Student: What surface does this antibody Fv cover on its target, a discoidin domain-containing protein from Bacteroidales?
Target: MNKQYQYNGVTTLTDGLKGNGNYKTGRWIAFYRNDMDVTIDLQQPTEISSVAFTTCVEKGDWVFDARGFTVEVSDDGNNFTEVASEEYPAMKESDRNGLYEHKLTFTLVQARYVRVLVPSEKSIPQWHGGRGNSGFLFVDEVTIE
Starting design: VH: QVQLQQSGPELVRPGASVKMSCKASGYDFEDSSIHWVKQRPGQALEWIGMIRVYSDDITLNQKFRGKATLNVDKSSNTAYMQLSSLTSEDSAVYYCARRKDMVLYWGQGTTLTVSS VL: DIQMTQSPASLSASVGETVTITCRASENIYNFLTWYQQKQGKSPQLLVYNAKSLAEGVPSRFSGSGSGTQFSLKINSLQPEDFGGYFCQHPGPDADTFGGGTKLEVK

Tutor: Mostly loops and short stretches of strand. The heavy chain meets charged E58, D61 and R96, while the light chain covers aromatic Y32, W62 and F136. Numbering is sequential along each chain. All structures and binding effects here are computed from modelled interfaces, not measured.

Student: The first mutant is heavy S32R+D101F. S32 grazes target E58 and N97; D101 hydrogen-bonds to target H128 and, backbone to backbone, G60. True or false: it is predicted to bind about as well as the start.

Tutor: False; predicted binding is far worse, and no reliable pose emerges. Either bulky side chain might crowd the interface.

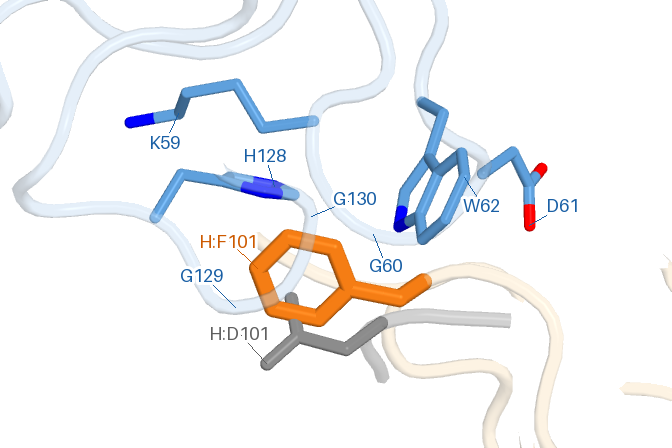
Heavy D101F laid onto the earlier pose near target G60, W62 and H128, with the old side chain gray, the new orange and target residues blue. Here and below, any dashes link polar atoms that lie close in one sampled model; a bond that most other predictions lack is treated as absent in the text.

Student: Heavy Y54 rests against target N97 and G98, and light D94 against T25. Is heavy Y54F+D101N with light D94V expected to increase affinity?

Tutor: Yes, an increase is expected, making this the running best. F54 also reaches target C56 and L99, plausibly suiting that nonpolar patch. N101 keeps the G60 bond and hydrogen-bonds to W62 and the G130 backbone, while V94 only brushes T25. This mutant alone cannot apportion credit.

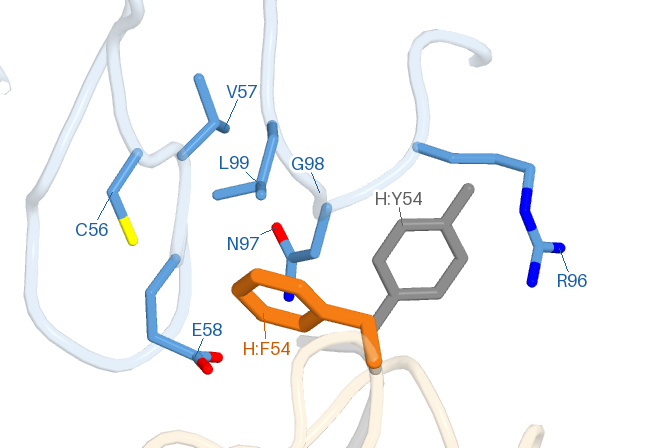
Heavy Y54F beside target C56, N97, G98 and L99.

Student: Light F32 sits against target Y32, W62 and F136. Would light F32H change predicted binding?

Tutor: Yes, it strengthens, and we keep the substitution. Histidine retains those contacts and hydrogen-bonds to target Y32, so a ring with polar atoms seems to suit this cluster. Light N31 also gains a hydrogen bond to target N133.

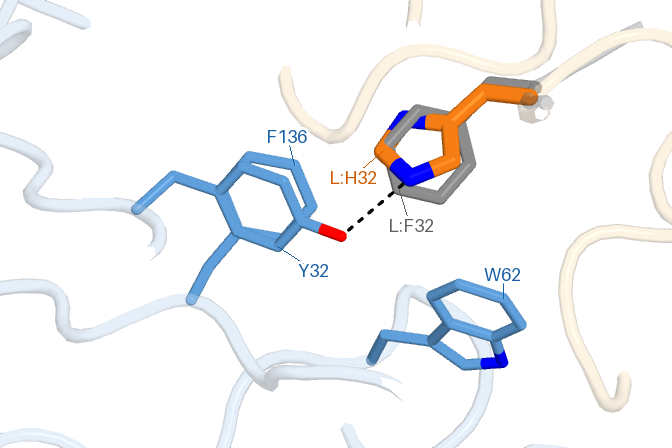
Light F32H among target Y32, W62 and F136.

Student: Heavy N101 now bonds to target W62 and the backbones of G60, G129 and G130. Would reverting it, N101D, be a step backward?

Tutor: Yes, predicted binding worsens greatly. Aspartate keeps G60 and regains H128, but loses the hydrogen bonds to W62, G129 and G130. Asparagine's amide can donate hydrogen bonds as well as accept them, which probably matters here. N101 stays.

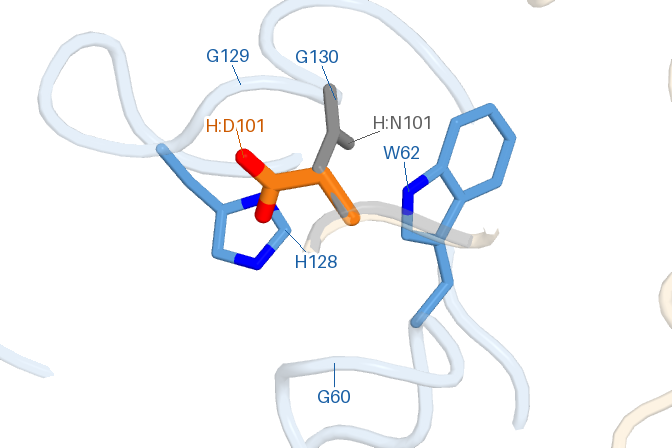
Heavy N101D near target W62, H128, G129 and G130.

Student: Light N31 has that bond to target N133. My claim is that light N31T and the running best bind about equally in the model.

Tutor: True. Threonine makes no lasting contact, so the bond appears dispensable. The running best stands.

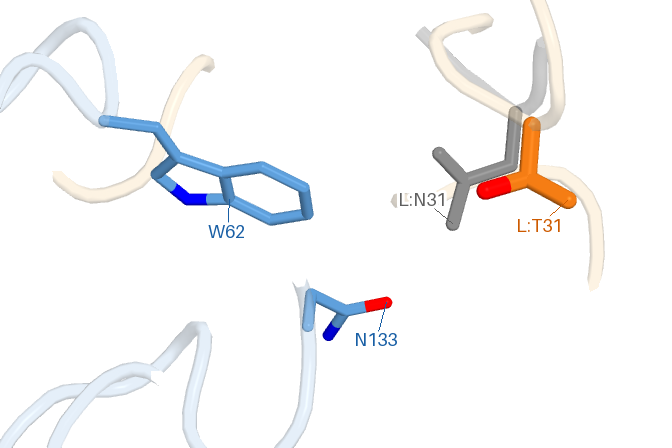
Light N31T near target W62 and N133.

Student: Heavy R99 forms a salt bridge with target D61, and N101 holds the G129 loop. Is heavy R99S+N101R expected to raise affinity?

Tutor: No; a large decrease is expected, and the model cannot settle on a pose. Serine cannot make the salt bridge, and arginine may be too long for the space asparagine fills. Either could be responsible, and neither is kept.

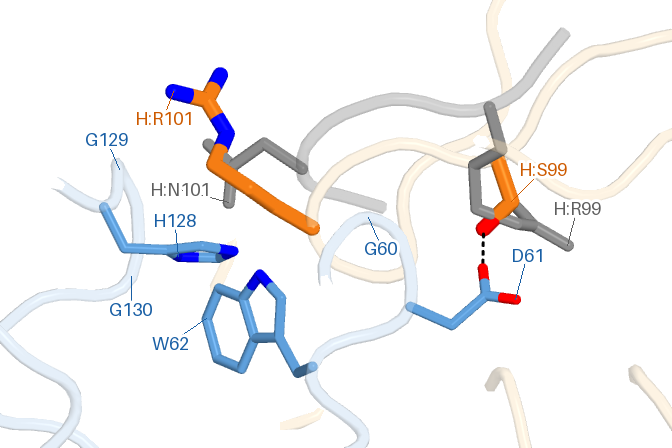
Heavy R99S+N101R near target D61, W62, G129 and G130.

Student: Light N50 lies against target W62. Would light N50I bind any differently?

Tutor: Yes, more strongly by prediction, so it joins the running best. The partner is still W62, but a hydrocarbon side chain likely suits its indole ring better than an amide does.

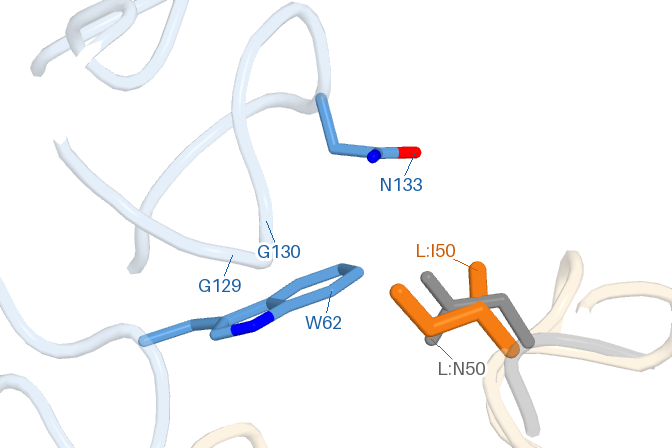
Light N50I beside target W62, G129, G130 and N133.

Student: Heavy D31 makes a backbone hydrogen bond with target N97, and N101 still bonds to W62 and the G129 loop. Would heavy D31E+N101D set us back?

Tutor: Yes, modelled binding worsens, so both are dropped. E31 gains salt bridges to target K59 and R96, but D101 again gives up asparagine's side-chain bonds, and light P93 loses a backbone bond to T25. Given its earlier result alone, N101D is the likelier cause.

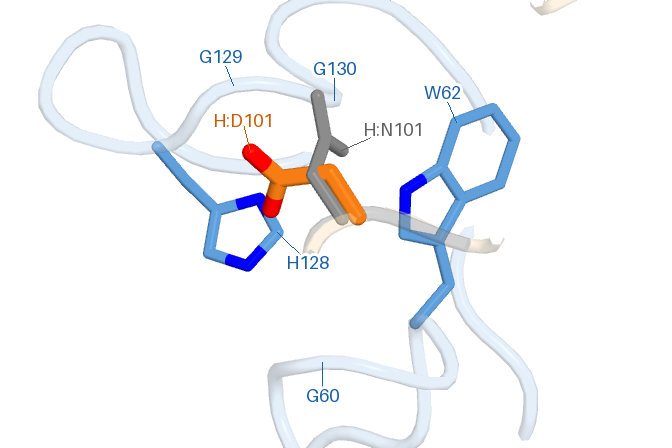
Heavy N101D beside target G60, W62, H128 and G130.

Student: Light P93 touches target Y23 and F136 and has that T25 bond. True or false: light P93L leaves predicted binding about equal.

Tutor: True. Leucine keeps those contacts and adds F138, without evident benefit. Proline stays.

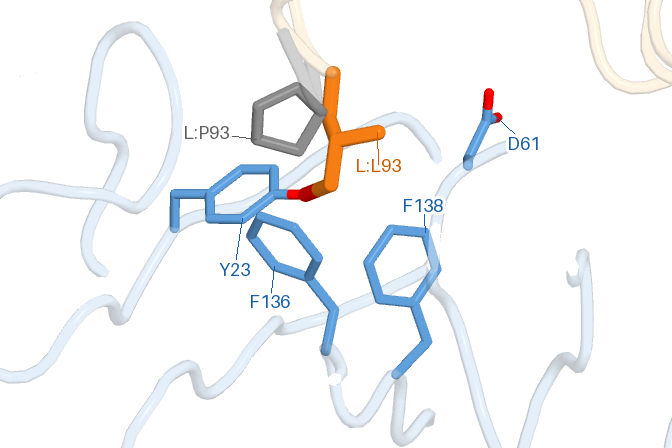
Light P93L near target Y23, F136 and F138.

Student: Heavy D31 has its backbone bond with target N97, while heavy S33 hardly reaches E58 and D61. Should heavy D31Q+S33T increase affinity?

Tutor: Yes, an increase is expected, and both carry forward. Q31 lies along target R96 and N97, adding a hydrogen bond to the N97 backbone, and T33 settles against E58. A closer fit may outweigh the loss of light P93's bond to T25, though neither substitution is tested alone.

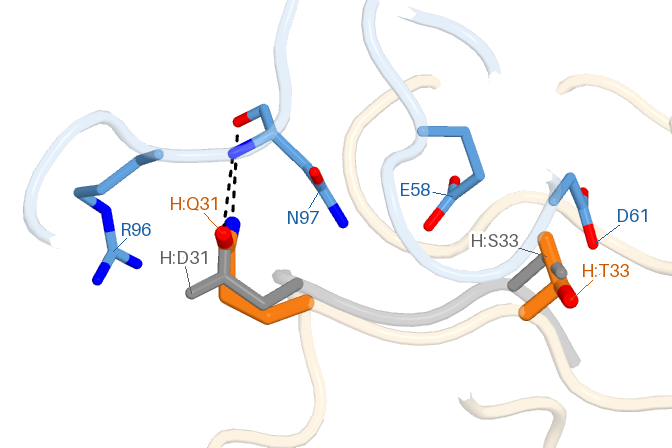
Heavy D31Q+S33T beside target E58, D61, R96 and N97.

Student: Heavy K100 just skims target G60. Would heavy K100Q make a difference?

Tutor: Essentially none is predicted, so lysine stays. Glutamine is equally marginal, suggesting the charge matters little, although the pose shifts and heavy R99 fits less snugly against D61.

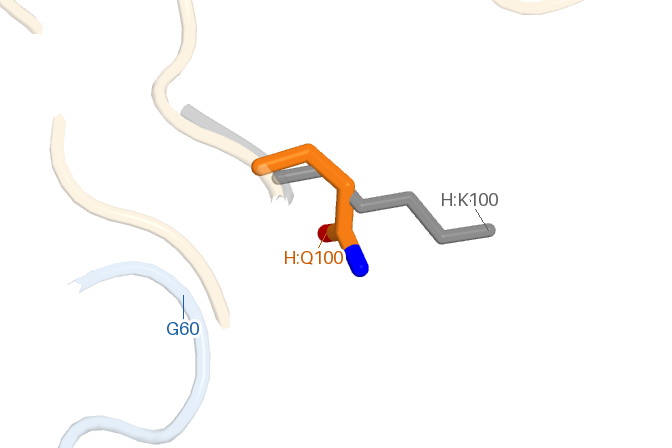
Heavy K100Q near target G60.

Student: Light A95 makes only glancing contact with target Q4. Is light A95Q a step backward?

Tutor: More like standing still, in the model. Glutamine finds no steady partner, and heavy R99 again loosens against D61. We keep alanine.

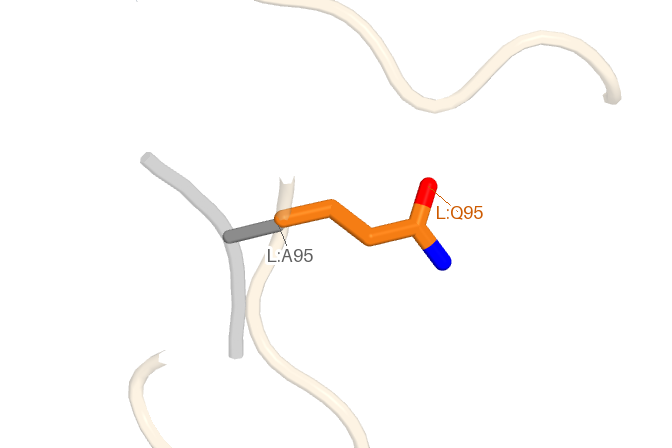
Light A95Q, with no target residue close enough to draw.

Student: Heavy K100 skims target G60, and light V94 now leans on Q4, with a backbone hydrogen bond. I claim heavy K100T with light V94Y matches the running best.

Tutor: True, predicted binding is about equal, and neither is adopted. T100 remains peripheral. Y94 contacts target Y23, K24 and T25 instead of Q4, bonding to the K24 backbone, perhaps an even trade.

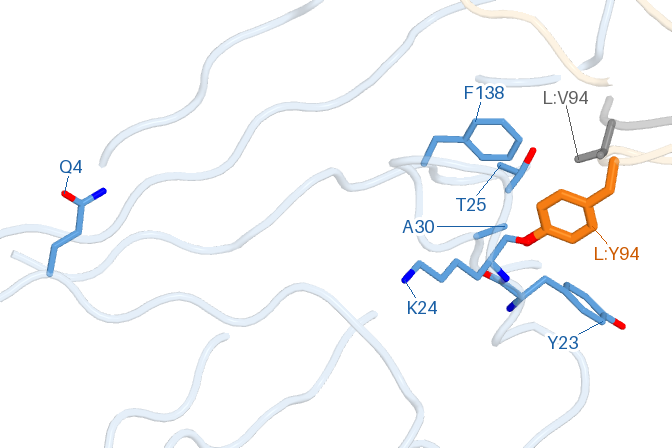
Light V94Y near target Q4, Y23, K24 and T25.

Student: Is light A95L, replacing the alanine that grazes target Q4, expected to increase affinity?

Tutor: No; no change is expected. Like glutamine, leucine makes no persistent contact, so this position probably contributes little.

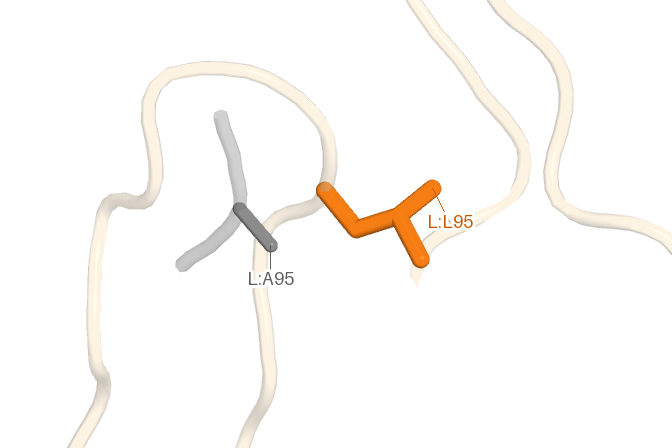
Light A95L, with no target residue within drawing range.

Student: Which design is best overall?

Tutor: The one with heavy D31Q+S33T+Y54F+D101N and light F32H+N50I+D94V. It has a confidently modelled interface and is predicted to bind far better than the start.
Final design: VH: QVQLQQSGPELVRPGASVKMSCKASGYDFEQSTIHWVKQRPGQALEWIGMIRVFSDDITLNQKFRGKATLNVDKSSNTAYMQLSSLTSEDSAVYYCARRKNMVLYWGQGTTLTVSS VL: DIQMTQSPASLSASVGETVTITCRASENIYNHLTWYQQKQGKSPQLLVYIAKSLAEGVPSRFSGSGSGTQFSLKINSLQPEDFGGYFCQHPGPVADTFGGGTKLEVK

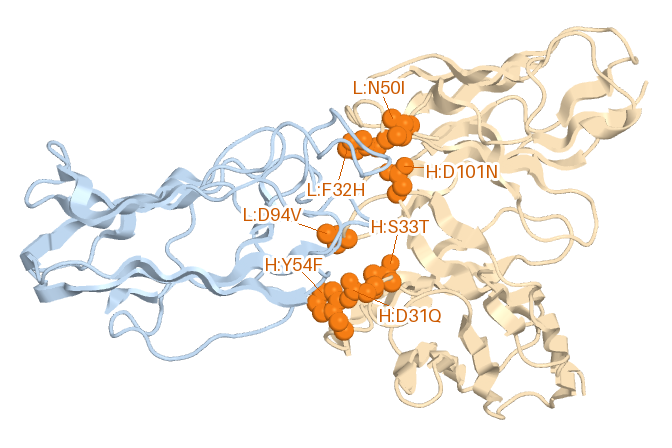
The final complex, target pale blue and binder pale orange, with side chains that differ from the start as orange spheres.

Student: So what does this target want?

Tutor: The predictions favor a neutral amide at heavy 101 for target W62, G129 and G130, a hydrophobic side chain at light 50 against W62, and a hydrogen-bonding ring at light 32 beside target Y32. With credit less certain, they favor phenylalanine at heavy 54 near C56 and L99, glutamine at heavy 31 along N97, and threonine at heavy 33 against E58. Heavy D28, R52 and R99 supply salt bridges to R96, E58 and D61, though none is tested alone.

The substitutions tried at heavy 100 and light 31, 93 and 95 make little predicted difference. The predictions argue against aspartate at heavy 101, and against the combinations that put a bulky residue there while enlarging heavy S32 or removing heavy R99.